# Editing a nanobody against a Pseudomonas acyl carrier protein

Our target was an acyl carrier protein from Pseudomonas.

Target sequence: MDNEALRNKLNVMIAEQLGISEQEVSRGYGGYGHTLENLGADEYDIISLLMALSGEFGISISDEDAQTLDTPKAIYEYILKQTKG

Starting nanobody, with both chains numbered sequentially: QVQLQESGGGLVAAGGSLRLSCAASGNIGMIYLMGWYRQAPGKERELVASISLLGKTYYADSVKGRFTISRDNAKNTVYLAMASLKPEDTAVYYCAASEFDPGRRRSPTDLDYDYWGQGTQVTVSS

Here is the predicted structure of the unmutated complex.
């Protein structure tokens, strides 16, 4: 899966979890002012999303790493690192 | 099923410090919320402090600035560092934990936790 395909798949999963549009998710990739919390996520949404991502990409997300995954950009970069090296 | 084991309670002079620990064991799923509650004689059980899997904390106003909750998720253990203890802090302290449930959101102030410890006595002498 190339980087654009990964980003698009991530945007779909975030949008579905939060009940927002993929366009709204894309604004979070700057990492500034657009946390998952700012997009409407509570902790429940974030944990559910991370569990879904763990299953989808076959990765294990430690509790320490989960605490840093507060923007779509951070999640994208984390998955890229865990799946592509 | 999950078992919670408290430790660290005891007798301490006013102004002193104690550190409570609570370890979860057994068939552990994902523990979303861990907390400390206390009950003094003749009073209702009350929230002292709680901490979520992602590190969000809540404190009762009566302990804010004196108590610190922390958690080691790898060990499924929660801690309560208690400083500047007062006789009013005398109570049985209970550890509580709730597993993550996609179908049920929980509040830190909710007393309907999945698991409770047996309690540990903290006595603060004047």
């Amino acid at each position: 899966m190339d980087n654009e395909a990964l980003r698009n798949k991530l945007n779909v999963m975030i949008a579905e979890q939060l009940g927002i549009s993929e366009q709204e998710v894309s604004r979070g990739y700057g990492g500034y002012g657009h946390t998952l919390e700012n997009l409407g996520a509570d902790e429940y949404d974030i944990i559910s999303l991370l569990m879904a991502l763990s299953g989808e990409f076959g990765i294990s997300i430690s509790d320490e790493d989960a605490q840093t995954l507060d923007t779509p950009k951070a999640i994208y970069e984390y998955i890229l690192k865990q799946t592509k090296g | 099923q999950v078992q919670l084991q408290e430790s660290g309670g005891g007798l301490v002079a006013a102004g002193g410090s104690l550190r409570l620990s609570c370890a979860a064991s057994g068939n552990i799923g994902m523990i979303y919320l861990m907390g400390w509650y206390r009950q003094a004689p003749g009073k209702e059980r009350e929230l002292v402090a709680s901490i979520s899997l992602l590190g969000k904390t809540y404190y009762a106003d009566s302990v804010k600035g004196r108590f610190t909750i922390s958690r080691d998720n790898a060990k499924n253990t929660v801690y309560l560092a208690m400083a500047s203890l007062k006789p009013e802090d005398t109570a049985v302290y209970y550890c509580a934990a709730s597993e993550f449930d996609p179908g049920r959101r929980r509040s830190p102030t909710d007393l309907d936790y999945d698991y409770w410890g047996q309690g540990t006595q903290v006595t603060v002498s004047s």

Every structure and binding outcome here came from prediction, with nothing measured.

## 1. Ser52Pro and Arg104Trp

With Ser52Pro and Arg104Trp, the predicted hold was far looser than that of our baseline, the starting nanobody. No reliable pose emerged. Ser52, in CDR2, had hydrogen-bonded to target Glu43, which proline cannot do, and the Arg104 backbone, in CDR3, had bonded to target Tyr44. Either edit could have been responsible.

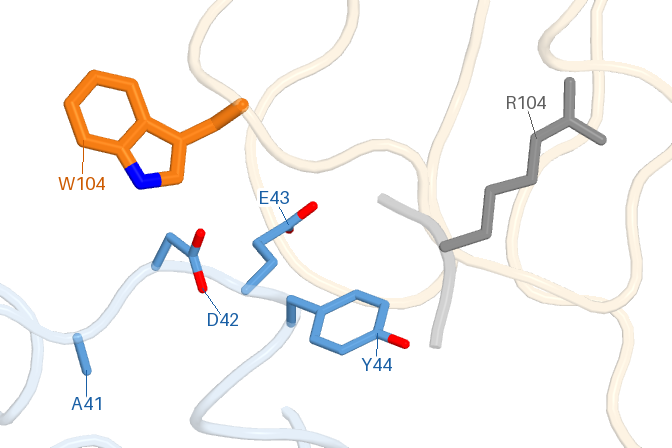
Arg104Trp laid onto the earlier pose near target Asp42, Glu43 and Tyr44, with the old side chain gray, the new one orange and target residues blue. Dashes in these pictures mark polar contacts in a single prediction; only those that persist from model to model count as bonds in the text.

## 2. Gly29Gln and Leu54Phe

The Gly29Gln, Leu54Phe design was predicted to bind more strongly, and became the baseline. Phe54 kept leucine's contacts with target Glu43, Ile46 and Ile47 and also reached Gln67, so the larger ring plausibly helped. Gln29, in CDR1, made no consistent contact, although its neighbor Met30 gained contacts with target Leu50, Ile61 and Asp63.

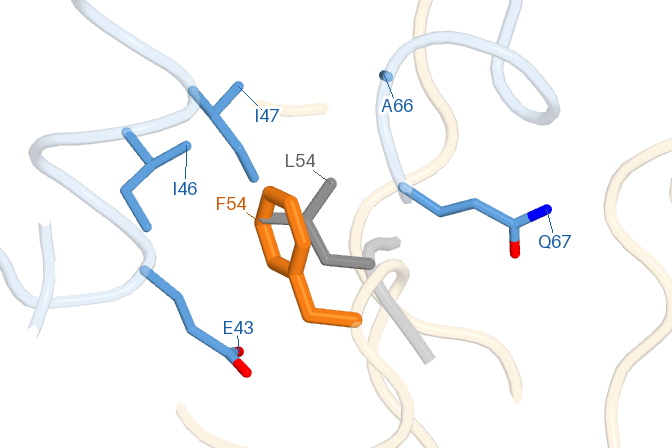
Leu54Phe beside target Glu43, Ile46, Ile47 and Gln67.

## 3. Lys56Glu and Arg105Lys

For Lys56Glu with Arg105Lys, the computed call was much worse, with no dependable pose. Lys56 had rested against target Glu43, where another acid might be repelled. Arg105 had formed salt bridges with target Asp42 and Asp45 while lying against Tyr44. Lysine keeps that charge but lacks arginine's flat, branched tip.

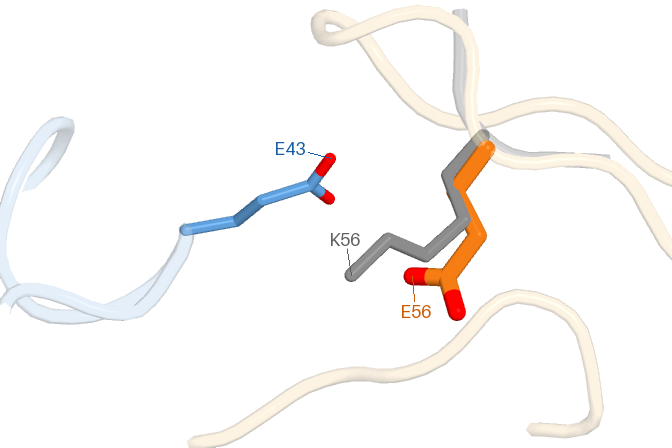
Lys56Glu laid onto the earlier pose beside target Glu43.

## 4. Phe54His and Arg105Trp

We assessed Phe54His with Arg105Trp, and the predicted verdict was a large loss. The complex could not be placed with confidence. Histidine offered a smaller, more polar ring to the target's isoleucines, and tryptophan had no charge for its aspartates, so both edits were suspects.

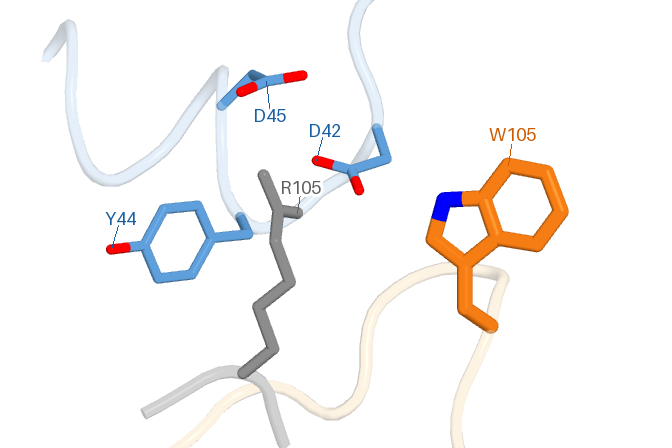
Arg105Trp laid onto the earlier pose near target Asp42, Tyr44 and Asp45.

## 5. Ile28Tyr and Tyr32Trp

Ile28Tyr and Tyr32Trp gave a firmer predicted hold, and we carried both forward. Position 28 still only grazed target Asp63. Trp32, like the tyrosine, hydrogen-bonded to target Glu43 and leaned on Ile47. Elsewhere, Gln29 met target Met51, and framework Asn76 bonded to target Asp63 as the Met30 backbone let go. The contacts did not clearly explain the gain.

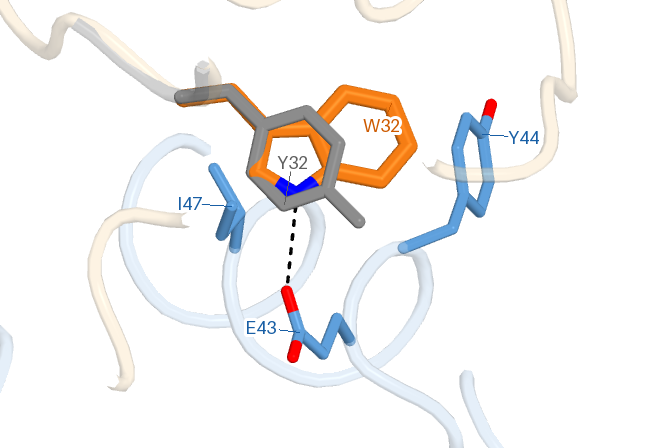
Tyr32Trp among target Glu43, Tyr44 and Ile47.

## 6. Gln29Lys and Ser52Asn

The Gln29Lys, Ser52Asn design was predicted to bind far less strongly than the baseline. Lys29 left target Met51, and both Asn52 and Trp32 lacked the earlier hydrogen bonds to target Glu43. Asparagine can donate such bonds, so its shape may have been the problem.

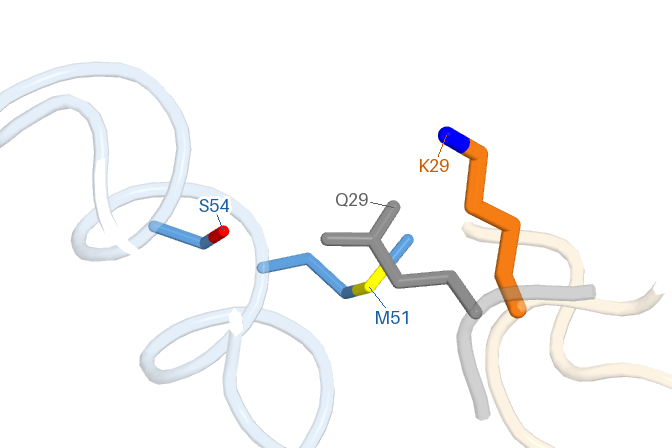
Gln29Lys near target Met51 and Ser54.

## 7. Leu53Tyr and Arg105Leu

For Leu53Tyr with Arg105Leu, the predicted call was much worse, and the pose was uncertain. Leu53 had sat against target Ile47 and Asp63, where tyrosine may have been too bulky. Leucine at 105, meanwhile, could form no salt bridges.

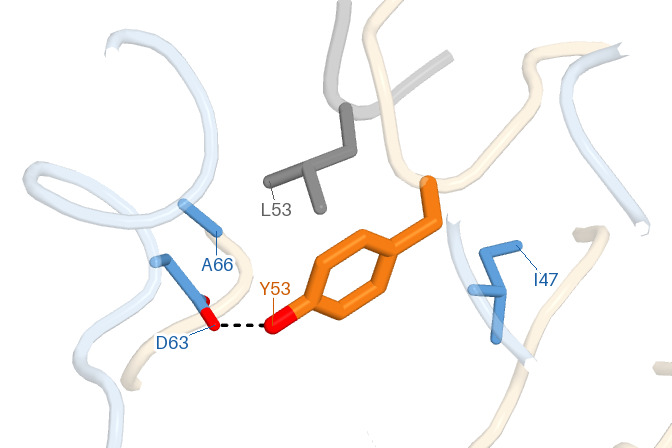
Leu53Tyr near target Ile47, Asp63 and Ala66.

## 8. Phe54Met and Lys56Asn

Phe54Met with Lys56Asn came back as a predicted loss. Met54 touched the same target residues as the ring, and both its backbone and Asn56 hydrogen-bonded to target Glu43. However, Leu53 shifted off target Ile47, and Asn76 released target Asp63. The new bonds apparently could not offset poorer packing or the missing positive charge.

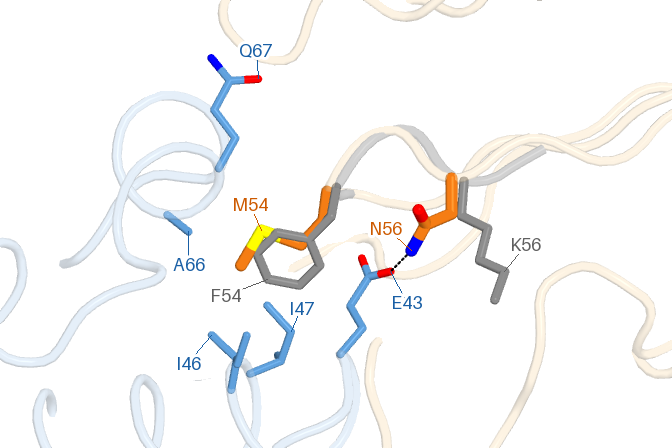
Phe54Met and Lys56Asn beside target Glu43, Ile46, Ile47 and Gln67.

## 9. Ile31Val and Phe54Tyr

Ile31Val and Phe54Tyr loosened the predicted hold relative to the baseline. Val31 kept a backbone bond to target Asp63, and Tyr54 kept phenylalanine's partners. Trp32 stopped packing against target Glu43, and the Asn76 bond vanished. The edited residues' own contacts offered no explanation.

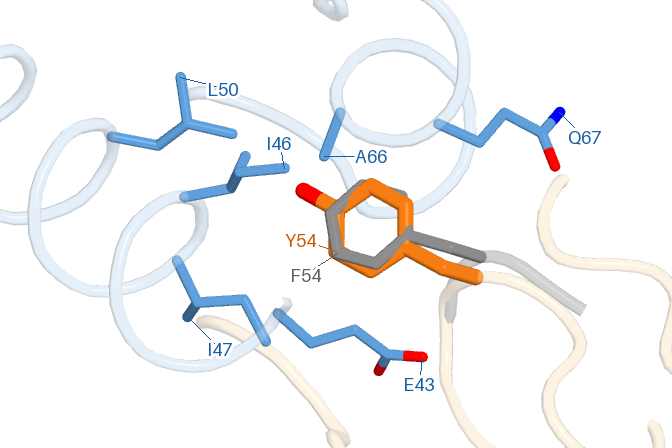
Phe54Tyr beside target Glu43, Ile46, Ile47 and Gln67.

## 10. Gln29Gly and Lys56Ser

The Gln29Gly, Lys56Ser design was expected to bind less strongly. Glycine gave up target Met51, while Ser56 traded lysine's packing against target Glu43 for a hydrogen bond, and Asn76 again released target Asp63. As in design 8, a neutral donor at 56 was not enough to keep the pair level with the baseline.

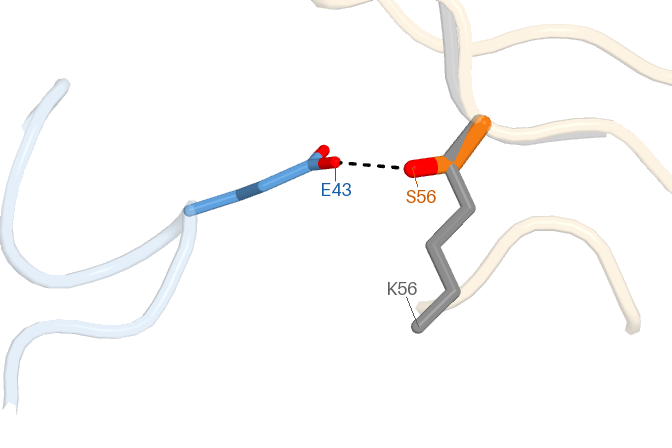
Lys56Ser beside target Glu43.

## 11. Ser52Asn and Leu53Asn

For Ser52Asn with Leu53Asn, the computed call was much worse, with no trustworthy pose. Asn52 had already missed its bond to target Glu43 in design 6, and Asn53 replaced a greasy partner for target Ile47 with a polar amide. Both probably hurt.

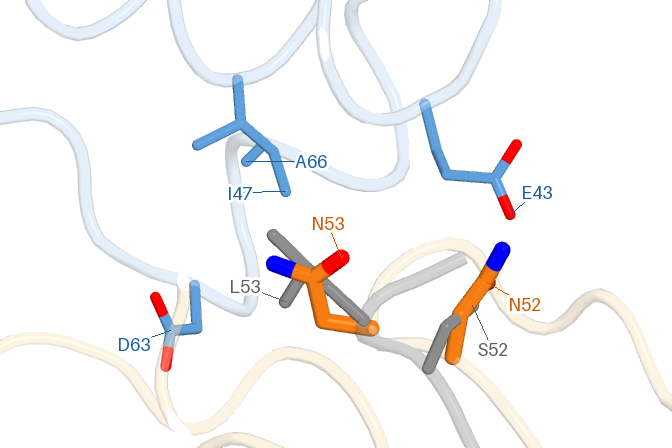
Ser52Asn and Leu53Asn near target Glu43, Ile47 and Asp63.

## 12. Met30Tyr and Gly103Thr

The predicted verdict on Met30Tyr with Gly103Thr was a gain, giving us a new baseline. Met30 had touched target Leu50, Met51 and Ala66. Tyr30 lay against target Ile47, Met51, Ile61 and Asp63, and hydrogen-bonded to the Ile61 backbone. Trp32 gained target Tyr44 and Pro102 gained target Met51, although Ile31, Arg71 and Asn76 lost bonds to target Asp63. Thr103 had no lasting contact, making the ring the likelier contributor.

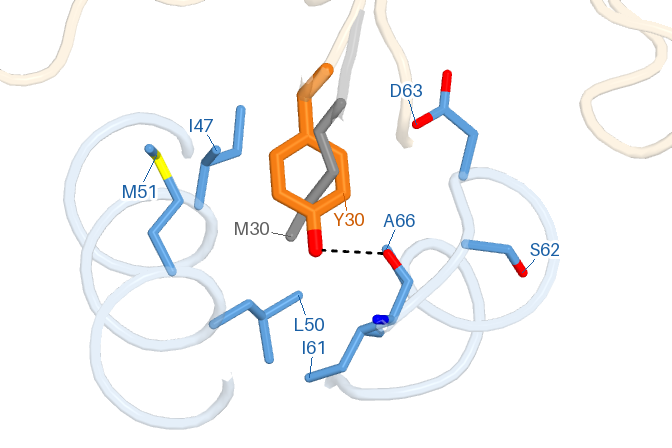
Met30Tyr among target Ile47, Leu50, Met51, Ile61 and Asp63.

## 13. Tyr30Ile and Arg106Pro

With Tyr30Ile and Arg106Pro, the predicted hold was far looser. Ile30 kept target Ile47 and Met51 but no longer reached Ile61 or Asp63, and Pro102 lost target Met51. Arg106 had merely brushed target Tyr44, though proline could have distorted the loop carrying Arg105.

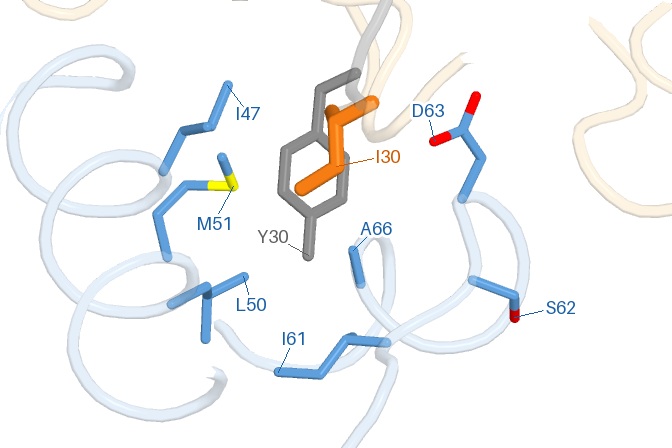
Tyr30Ile among target Ile47, Met51, Ile61 and Asp63.

## 14. Tyr30Met and Trp32Tyr

The Tyr30Met, Trp32Tyr design, which restored the original residues there, was predicted to bind less strongly. Met30 touched target Leu50, Met51, Ile61 and Ala66 but lacked tyrosine's hydrogen bond and its contact with Ile47. Tyr32 still bonded to target Glu43 but missed Tyr44. This suggested that at least one of the larger side chains mattered.

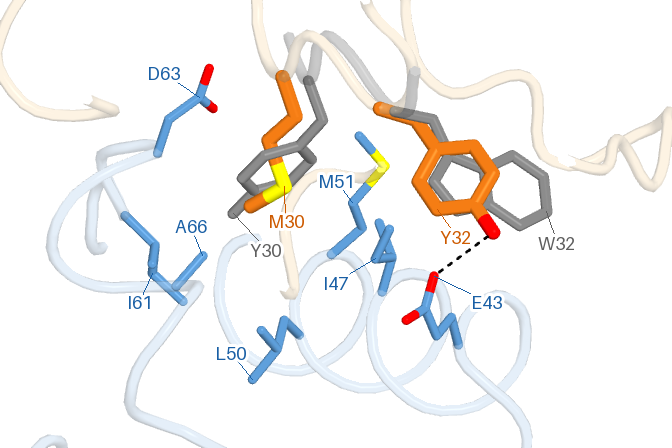
Tyr30Met and Trp32Tyr near target Glu43, Ile47, Met51 and Ile61.

## 15. Tyr30Val and Ser52Asn

For Tyr30Val with Ser52Asn, the predicted call was much worse. Little Val30 only skimmed the surface that tyrosine had covered. As in design 6, neither Asn52 nor Trp32 bonded to target Glu43, strengthening the suspicion that asparagine disturbed that arrangement.

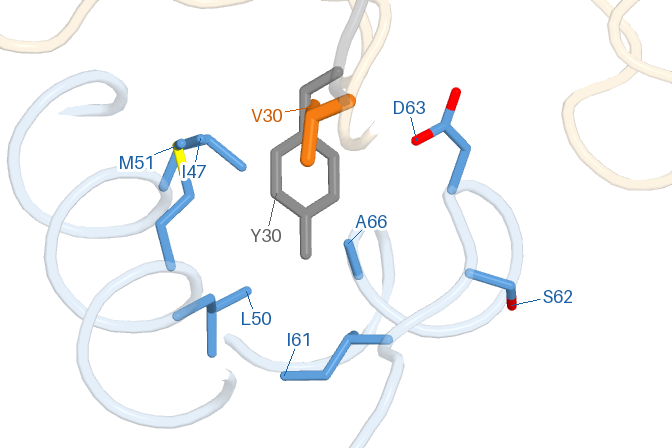
Tyr30Val near target Ile47, Met51 and Asp63.

## 16. Tyr30Ile and Trp32Tyr

We assessed Tyr30Ile with Trp32Tyr, and the computed verdict was a loss. Ile30 retained only target Ile47, and Tyr32 lost target Tyr44. Ile31 and Arg71 regained target Asp63 without rescuing the design. The drop was milder than in design 13, which shared Ile30, hinting that Pro106 had carried its own cost.

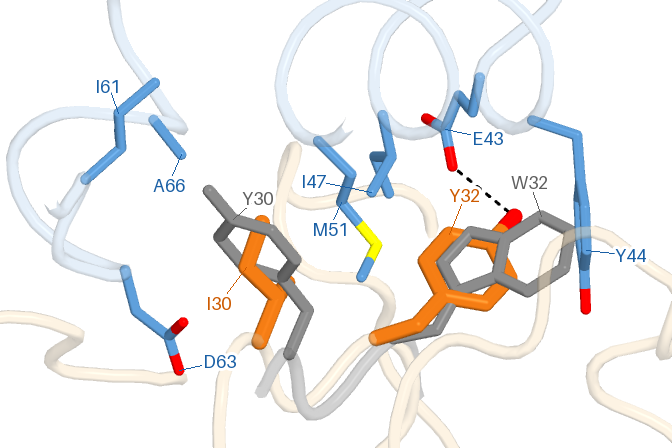
Tyr30Ile and Trp32Tyr near target Glu43, Tyr44, Ile47 and Met51.

## 17. Tyr28Asn and Tyr30Thr

Tyr28Asn and Tyr30Thr left the predicted hold far looser than the baseline's. Position 28 lost only a glancing contact. Thr30 hydrogen-bonded to target Asp63 but abandoned Ile47, Met51 and Ile61, and a polar bond was probably poor payment for that hydrophobic surface.

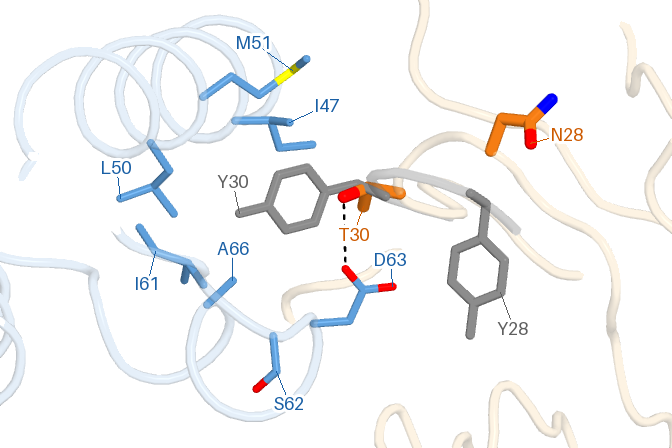
Tyr28Asn and Tyr30Thr near target Ile47, Met51, Ile61 and Asp63.

## 18. Phe100Tyr and Pro108Leu

The Phe100Tyr, Pro108Leu design was predicted to bind far less strongly. Tyr100 kept phenylalanine's packing against target Tyr44, Ile47 and Met51 and hydrogen-bonded to Ser48. Leu108 lost proline's faint touch on target Glu43. Meanwhile, Trp32 lost its bond to target Glu43, and Pro102 let go of target Tyr44 and Met51. Either the added hydroxyl or the missing proline may have shifted CDR3.

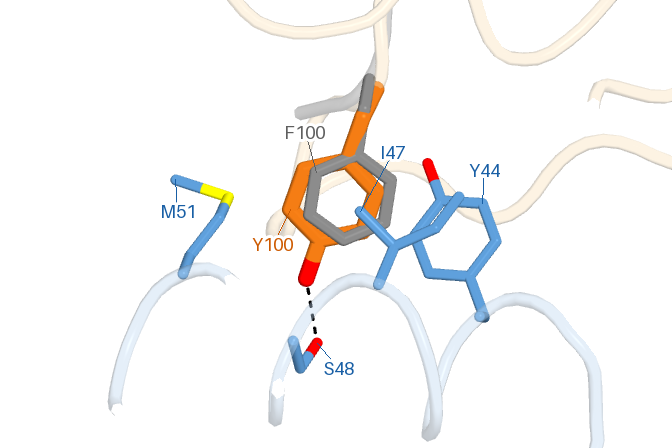
Phe100Tyr among target Tyr44, Ile47, Ser48 and Met51.

## 19. Tyr28Arg and Tyr30Phe

For Tyr28Arg with Tyr30Phe, the predicted call was better, and we kept both. Phe30 gave up the hydrogen bond to target Ile61 but retained tyrosine's packing and added Leu50, Ser62 and Ala66. Ile31 and Arg71 recovered their bonds to target Asp63, and Asn73 met target Glu64. Without the hydroxyl, the ring perhaps seated more snugly. Arg28 made no stable contact, though its charge might have suited this acidic target.

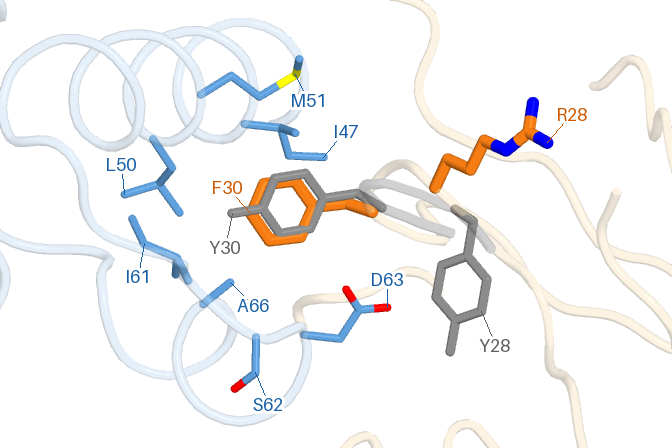
Tyr28Arg and Tyr30Phe near target Ile47, Leu50, Met51, Ile61 and Ala66.

## What this target wanted

Design 19 was the best overall, with a confidently modelled interface and far stronger predicted binding than the start. It carried Ile28Arg, Gly29Gln, Met30Phe, Tyr32Trp, Leu54Phe and Gly103Thr.

Final sequence: QVQLQESGGGLVAAGGSLRLSCAASGNRQFIWLMGWYRQAPGKERELVASISLFGKTYYADSVKGRFTISRDNAKNTVYLAMASLKPEDTAVYYCAASEFDPTRRRSPTDLDYDYWGQGTQVTVSS

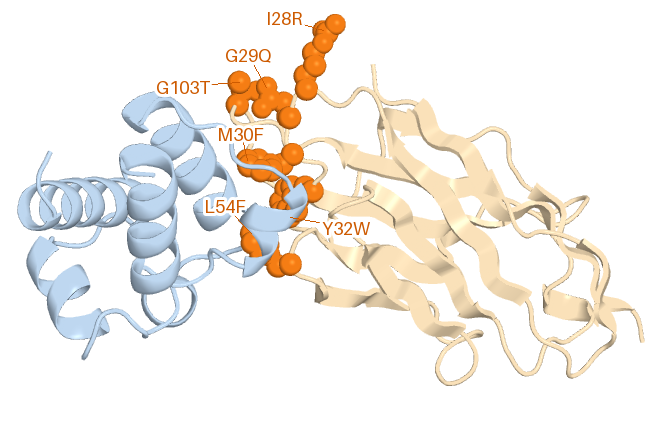
The final complex, with the target pale blue, the nanobody pale orange and side chains that differ from the start as orange spheres.

Because edits came in pairs, each preference remained an inference. The predictions favored large hydrophobic side chains around the target's helical patch at Ile47 and Met51. Phe30 reached across to target Leu50 and Ile61, Leu53 and Phe54 covered target Ile47, and Phe100 spanned target Tyr44 to Met51.

At the acidic rim, they favored well-placed donors and positive charge: Trp32 and small Ser52 for target Glu43, Lys56 nearby, and Arg105 for target Asp42 and Asp45. The Ile31 backbone and framework Arg71 held target Asp63, while the Pro102 backbone held target Tyr44.

The predictions disfavored designs with small or beta-branched residues at 30, asparagine or proline at 52, or any tested replacement of Leu53, Phe54, Lys56, Phe100 or Arg105. They also argued for caution with prolines added to or removed from CDR3, and against giving up hydrophobic packing just to gain a hydrogen bond.